# Antibody variants against a Flavobacteriales nucleotide pyrophosphohydrolase

The target, a nucleotide pyrophosphohydrolase from Flavobacteriales: MDKKKILQLILEERQKQDEKWGEQNHNIYKWLAILGEEVGEVNKAVLEDNYKDVIDELVQIGAVTVAMIESLERNRK

The starting antibody Fv: VH: EVTLKESGPALVKPTQTLTLTCTFSGFDDDTDRVKDGWIRQPPGKALEWLANIDHNDDKFYNPSLKNRLTISKDTSKNQVVLTMTNMDPVDTATYYCARKSVVEGSVWGQGTMVTVSS VL: DIQMTQSPSSLSASVGDRVTITCLASEDIFERLAWYQQKPGKAPKLLIYAADDLGSGVPSRFSGSGSGTDYTLTISSLQPEDFATYYCQQSLKTPLTFGGGTKVEIK

Predicted complex (target, then binder):
């Protein structure tokens, strides 16, 4: 799977987040907590030897990072 | 290679509920991040997307039909089911199921014609 | 909703001609665009996905291009079996929407 396809997976997940939860605006501390939760899911998948779930959780981390950047830019003062 | 086949009634009376089943068979090279869904096409008209269900069981519906549609999957039977309530003659169409992937594109069933009339 | 405007609605061409069909999205769809071929009485068949990726088993005379809001399907040398209706579809935002179709007739 090449770079283009990987970025498209992250974009797909990022769009899904908006459709599921709407526009999300959090302060930096809440965003970091959300990101930490996703890292925890990667760690769990690794400990369970579940390669499919590792990739899924890495895509989630990518999508959360995009959402975080978008949110911080919207709220820049 | 995966094959999809739609099944359900060919004729439905107005106000009745339509239930369509998509059955998957064969191998798919990448089934991990697929979206399975339904599309319809009235005779001589364009395609219209109805609903998707993804690998996480997240469900998405065409907003113009949202209150009428329910999508679900039964992984034990390799099936995806669409239910559409309060059928009307304008809902007469060929109904297709499809499996879509960002990585591999899409595969469609051959479609099933549903006529809604008294 | 993202509207997909497809043109032309129909065309006639000869075997060997280069055929171009366009699809305009009402907003940027980030190359989340597919092209389908549909013959009478048959299900749509994928030609192009992700704007320019060729579907499995699709002849190389088919190609896709474009970005942003403007996308194009090209058939480099039209064949008798290419008589069909062609649809574009965006897959960025729900509802997933299709163009109105382009009917290609062989002279």
């Amino acid at each position: 799977m090449d770079k283009k396809k990987i970025l498209q997976l992250i974009l797909e997940e990022r769009q899904k987040q908006d459709e599921k939860w709407g526009e999300q605006n959090h302060n930096i501390y809440k965003w970091l907590a959300i990101l930490g939760e996703e890292v925890g899911e990667v760690n769990k998948a690794v400990l369970e030897d579940n390669y499919k779930d590792v990739i899924d959780e890495l895509v989630q981390i990518g999508a959360v990072t995009v959402a975080m950047i978008e949110s911080l830019e919207r709220n820049r003062k | 290679e995966v094959t999809l086949k739609e099944s359900g009634p060919a004729l439905v009376k107005p106000t009745q509920t339509l239930t369509l089943t998509c059955t998957f068979s064969g191998f798919d090279d990448d089934t991990d991040r697929v979206k399975d869904g339904w599309i319809r096409q009235p005779p001589g008209k364009a395609l219209e997307w109805l609903a998707n269900i993804d690998h996480n069981d997240d469900k998405f519906y065409n907003p113009s039909l949202k209150n009428r549609l329910t999508i679900s999957k039964d992984t034990s039977k390799n099936q995806v089911v669409l239910t559409m309530t309060n059928m009307d003659p304008v809902d007469t169409a060929t109904y297709y199921c499809a499996r879509k992937s960002v990585v591999e594109g899409s595969v469609w069933g051959q479609g099933t014609m549903v006529t809604v009339s008294s | 909703d993202i509207q997909m405007t497809q043109s032309p609605s129909s065309l006639s061409a000869s075997v060997g001609d280069r055929v171009t069909i366009t699809c305009l999205a009402s907003e940027d769809i980030f190359e989340r665009l597919a092209w389908y071929q549909q013959k009478p009485g048959k299900a749509p068949k994928l030609l192009i996905y992700a704007a320019d990726d060729l579907g499995s088993g699709v002849p190389s005379r088919f190609s896709g291009s474009g970005s942003g809001t403007d996308y194009t399907l090209t058939i480099s040398s039209l064949q008798p079996e290419d008589f069909a209706t062609y649809y574009c579809q965006q897959s960025l935002k729900t509802p997933l929407t299709f163009g109105g179709g382009t009917k290609v007739e062989i002279k």

The site was largely helical and highly charged. Light-chain loops lay along target K4, K5, Q8, L11, Q15 and E19, while heavy-chain loops formed salt bridges with target E12, K16, K20, K52 and D56. Numbering is sequential along each chain. All structures and binding effects here were computed, not measured.

## 1. Heavy-chain H55W

H55, in CDR-H2, only grazed target D56. Its tryptophan variant ranked far lower than the start and could not be placed reliably. Extra bulk may have been awkward in this background, but the contacts did not settle the cause.

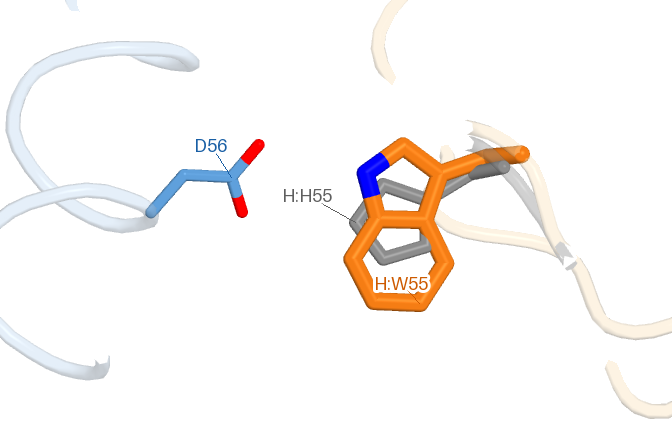
Heavy-chain H55W overlaid on the earlier pose near target D56, with the old side chain gray, the new orange and target residues blue. Each close-up shows one of several predicted models, with close polar atoms joined by dashes; the description keeps to bonds found in a majority of the models.

## 2. Light-chain D53E

D53, in CDR-L2, formed salt bridges with target K4 and K5. Lengthening it left the rank about the same. The glutamate lost both bridges and approached the like-charged target D2; a new backbone hydrogen bond between heavy-chain V103 and target K5 may have compensated.

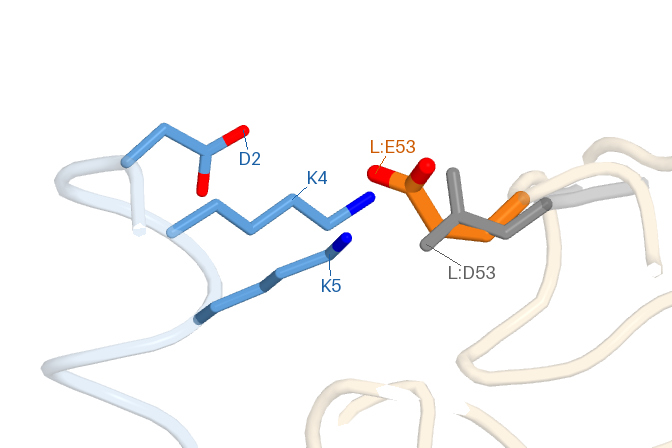
Light-chain D53E with target D2, K4 and K5.

## 3. Light-chain F30M

F30, in CDR-L1, rested against target L11 and shared a backbone hydrogen bond with target Q8. Methionine was predicted to be tolerated, without gain. It kept both contacts, suggesting that a hydrophobic side chain could serve without a ring.

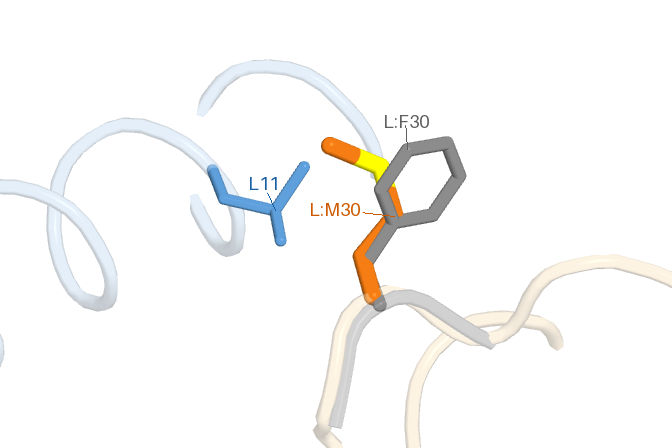
Light-chain F30M beside target L11.

## 4. Heavy-chain D32E + light-chain R32Y

Heavy-chain D32, in CDR-H1, paired with target K52. Light-chain R32, in CDR-L1, hydrogen-bonded to target Q8, touched L11 and bridged to E12. The calculation strongly disfavored the combination, and no dependable pose emerged. Losing the positive charge near target E12 may have mattered, though neither mutation was tested alone.

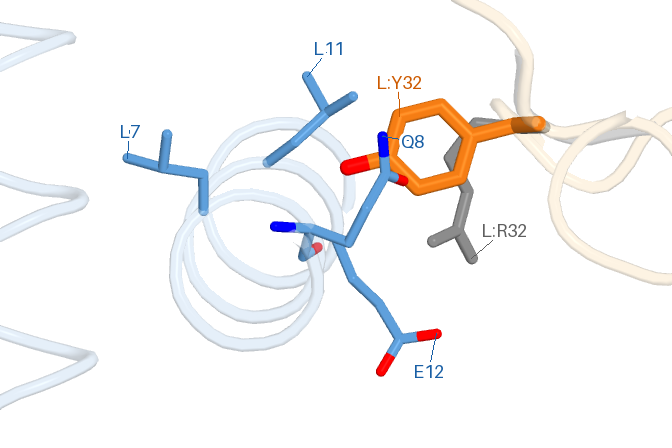
Light-chain R32Y overlaid on the earlier pose, with target L7, Q8, L11 and E12.

## 5. Heavy-chain K35H

K35, in CDR-H1, formed a salt bridge with target E12. The histidine variant ranked about level with the start. Its ring hydrogen-bonded to E12 and also touched target K16, perhaps offsetting lost salt bridges, including that from heavy-chain D58 to K16.

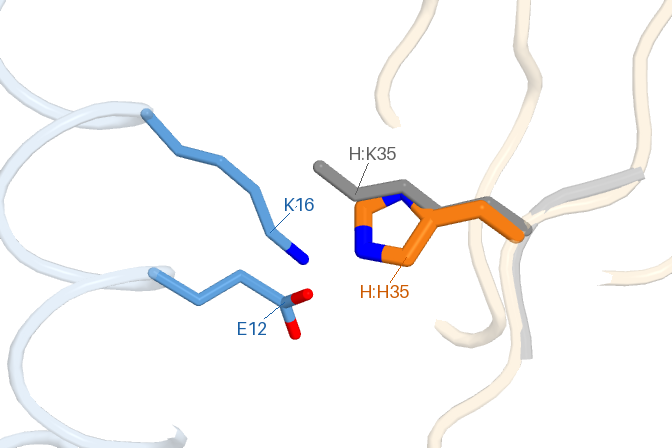
Heavy-chain K35H with target E12 and K16.

## 6. Heavy-chain H55N + light-chain F30T

Heavy-chain H55 brushed target D56, and light-chain F30 covered target L11. Making both smaller was predicted to be severely damaging, and the binding geometry became uncertain. Threonine may have been too short to cover L11, but the asparagine could also have contributed.

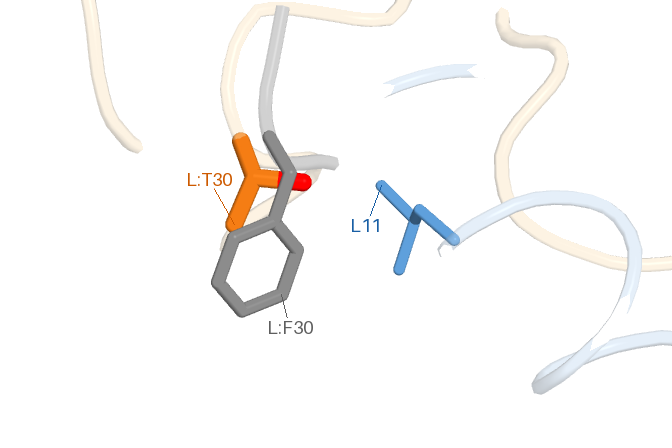
Light-chain F30T overlaid on the earlier pose beside target L11.

## 7. Light-chain A50E

A50, in CDR-L2, shared a backbone hydrogen bond with target K4. Glutamate was neither superior nor inferior by the score, so the start remained the best design so far. New packing against target Q8 apparently balanced the loss of that bond and of nearby light-chain contacts.

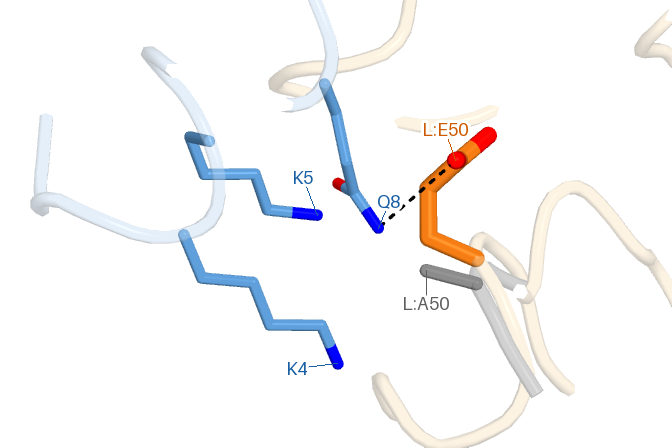
Light-chain A50E with target K4, K5 and Q8.

## 8. Light-chain L92Y

L92, in CDR-L3, lay against target L11. The tyrosine variant ranked higher and became the best design so far. Its ring retained L11 and reached target Q15, adding packing and a hydrogen bond. The broader side chain probably suited these two residues, a helical turn apart. Elsewhere, heavy-chain R33 traded contact with target L9 for a salt bridge to E13.

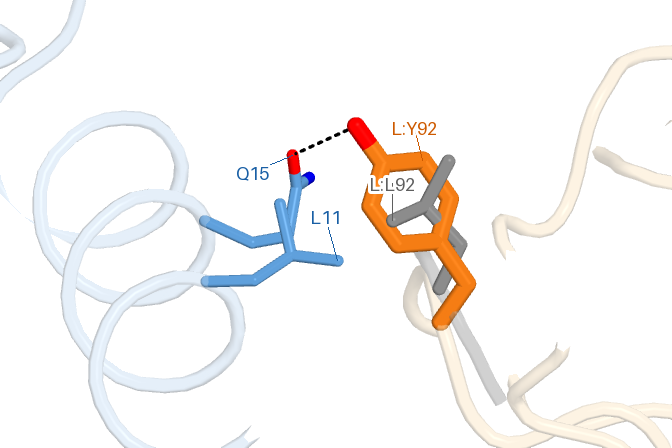
Light-chain L92Y with target L11 and Q15.

## 9. Light-chain Y92V

The newly adopted Y92 spanned target L11 and Q15. Valine was far inferior by the score, and tyrosine stayed. No reliable complex was obtained, but a short, branched side chain presumably could not cover the same stretch of helix.

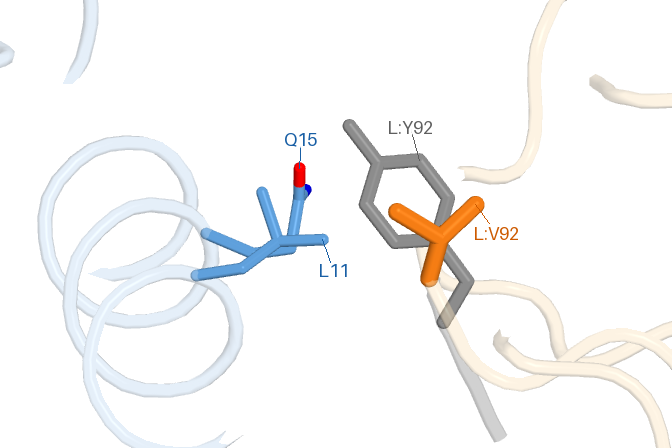
Light-chain Y92V with target L11 and Q15.

## 10. Heavy-chain V102R + light-chain K93S

Heavy-chain V102, in CDR-H3, nestled against target Q8, L9 and E12, whereas light-chain K93, in CDR-L3, only skimmed target Q15 and E19. The pair ranked far lower than the best design so far and gave no trustworthy pose. Arginine may have crowded the valine's niche, although its effect was not isolated.

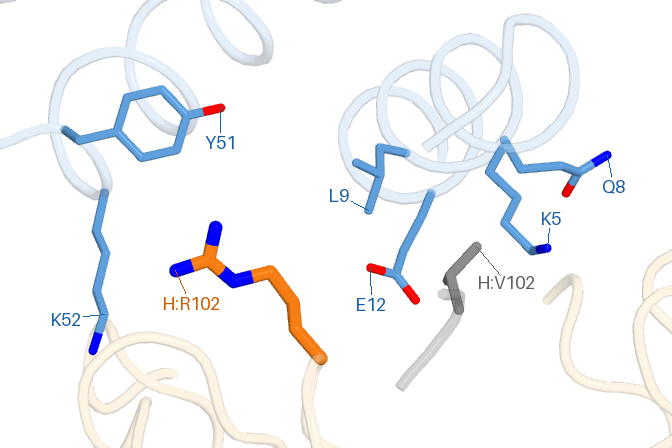
Heavy-chain V102R overlaid on the earlier pose, with target residues including Q8, L9 and E12.

## 11. Heavy-chain N56E

N56, in CDR-H2, made marginal contact with target K16. Glutamate was predicted to be advantageous and was carried forward. It formed a salt bridge with K16 and a hydrogen bond with target Q60, while heavy-chain R33 gained a bridge to target E12. These gains seemingly outweighed placing a carboxylate near the acidic target E13 and D56.

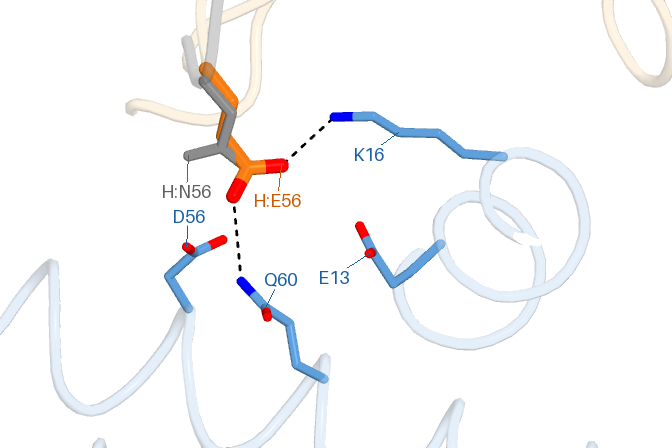
Heavy-chain N56E with target E13, K16, D56 and Q60.

## 12. Heavy-chain R33L

R33, in CDR-H1, now formed salt bridges with target E12, E13 and D56. Leucine was disfavored by the calculation and was not kept. It scarcely reached D56, and probably left this acidic patch short of a countercharge.

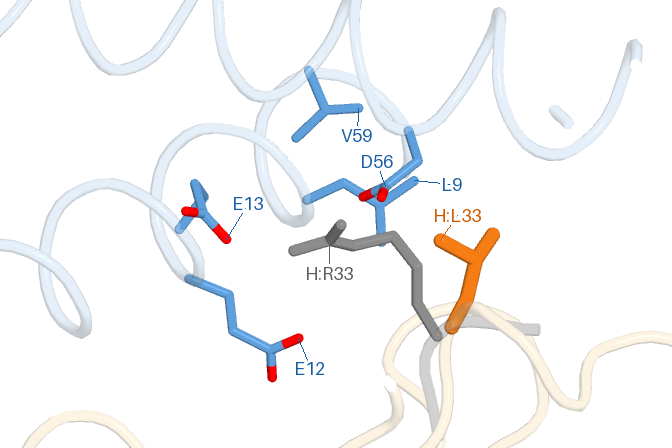
Heavy-chain R33L with target L9, E12, E13, D56 and V59.

## 13. Light-chain F30H + K93G

F30 leaned on target L11, and K93 lightly touched target Q15 and E19. The double mutation was predicted to be highly damaging, leaving no credible placement. A more polar ring beside L11 or a more flexible CDR-L3 could each have been responsible.

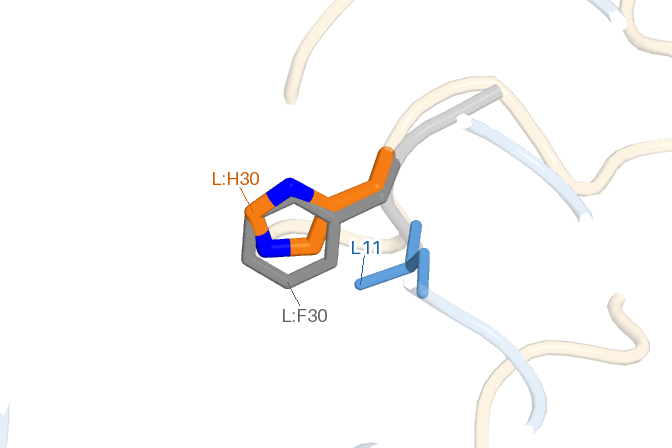
Light-chain F30H beside target L11.

## 14. Heavy-chain H55W + light-chain S91D

Heavy-chain H55 by now hydrogen-bonded to target D56; light-chain S91, in CDR-L3, had no persistent target contact. This variant was superior by the score, and both mutations were kept.

The tryptophan packed against target E12 and K16, while the aspartate made no lasting contact. Light-chain R32 exchanged its bridge to target E12 for contacts with Q8 and L11. Since H55W alone had ranked far lower in variant 1, its effect appeared to depend on context: light-chain S91D, the previously adopted mutations, or both.

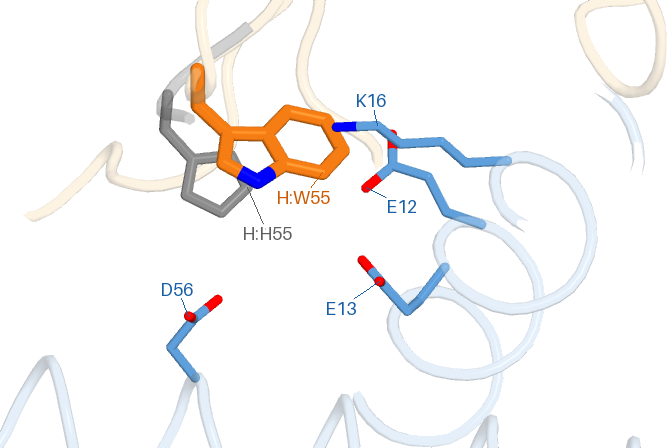
Heavy-chain H55W with target E12, E13, K16 and D56.

## 15. Heavy-chain D54I

D54, in CDR-H2, was one of the carboxylates paired with target K16. Isoleucine ranked far lower than the best design so far, with no well-defined pose. A hydrocarbon could not replace that salt bridge, and its branching may also have disturbed the loop.

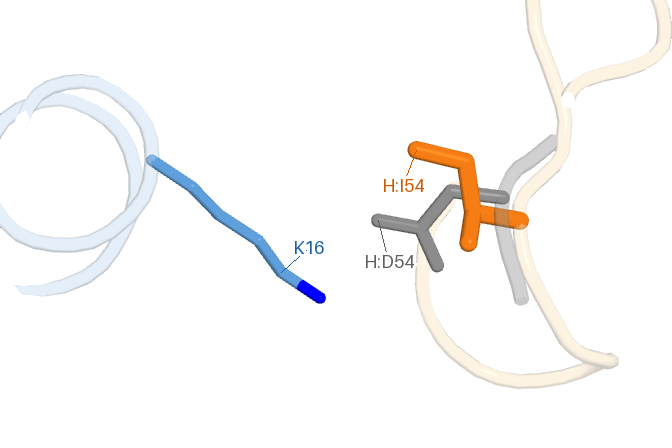
Heavy-chain D54I overlaid on the earlier pose beside target K16.

## 16. Light-chain Y92F + T94V

In CDR-L3, Y92 hydrogen-bonded to target Q15 and T94 to target E19. Removing both hydroxyls was predicted to be tolerated, but brought no gain and was not adopted. Packing against target L11, Q15 and E19 survived, as did the backbone bond to E19, and heavy-chain F60 gained contact with E19. Shape therefore seemed more important here than the side-chain hydrogen bonds.

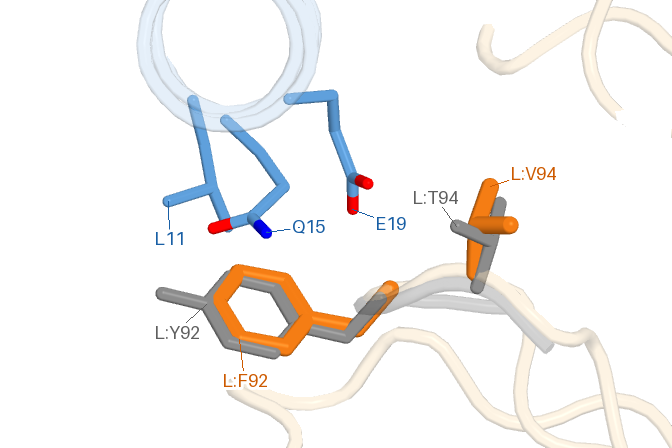
Light-chain Y92F + T94V with target L11, Q15 and E19.

## 17. Heavy-chain R33Y + light-chain D52S

Heavy-chain R33 touched target L9 and bridged to E13 and D56, while light-chain D52, in CDR-L2, paired with target K4. Together the replacements were strongly disfavored by the calculation. Tyrosine kept L9 and hydrogen-bonded to D56, and serine hydrogen-bonded to K4. Neutral hydrogen bonds were apparently poor substitutes for charge pairing at one or both positions.

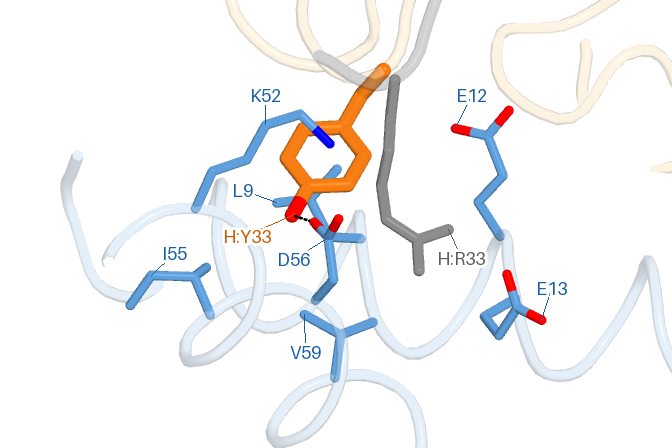
Heavy-chain R33Y with target residues including L9, E13 and D56.

## 18. Heavy-chain F60Y

F60, in CDR-H2, sat against target K16. Tyrosine ranked about the same, and phenylalanine stayed. The new ring only brushed target K16 and E19, but heavy-chain E56 was no longer close to target E13, so reduced repulsion may have offset looser packing.

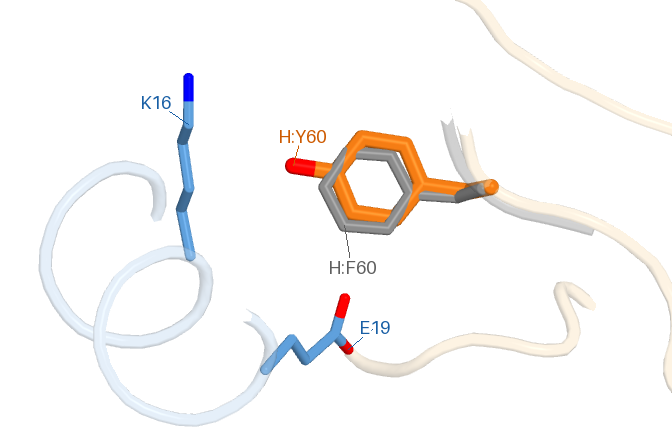
Heavy-chain F60Y with target K16 and E19.

## The final design and what the target wants

Variant 14 was the best overall, carrying heavy-chain H55W + N56E and light-chain S91D + L92Y. It ranked far higher than the start, and its interface was predicted with moderate confidence.

Its sequence: VH: EVTLKESGPALVKPTQTLTLTCTFSGFDDDTDRVKDGWIRQPPGKALEWLANIDWEDDKFYNPSLKNRLTISKDTSKNQVVLTMTNMDPVDTATYYCARKSVVEGSVWGQGTMVTVSS VL: DIQMTQSPSSLSASVGDRVTITCLASEDIFERLAWYQQKPGKAPKLLIYAADDLGSGVPSRFSGSGSGTDYTLTISSLQPEDFATYYCQQDYKTPLTFGGGTKVEIK

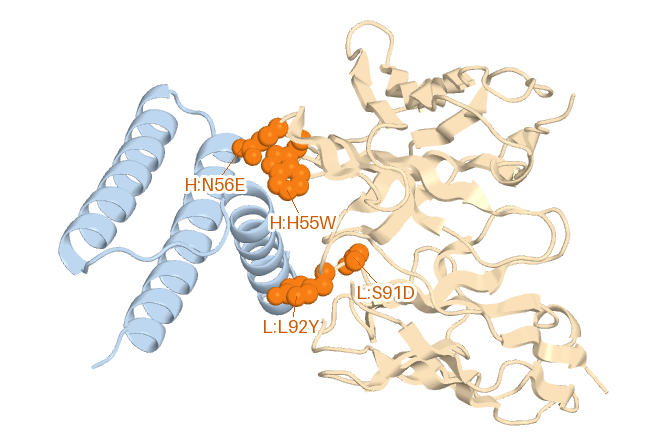
The final complex, with the target pale blue, the binder pale orange and side chains that differ from the start as orange spheres.

The predictions favored matched charges: acidic heavy-chain D54 and E56 around target K16, alongside the unvaried heavy-chain D58, and heavy-chain R33 facing target E13 and D56. They also favored an aromatic ring at light-chain 92 across target L11 and Q15, and accepted phenylalanine or methionine at light-chain 30. Heavy-chain W55, against target E12 and K16, was favored only in company with the other retained mutations.

The calculations argued against hydrophobic replacements for heavy-chain R33 or D54, and against valine at light-chain 92. Less certainly, because the mutations came in pairs, they disfavored polar residues at light-chain 30, arginine at heavy-chain 102, and removing the charge of light-chain R32 or D52.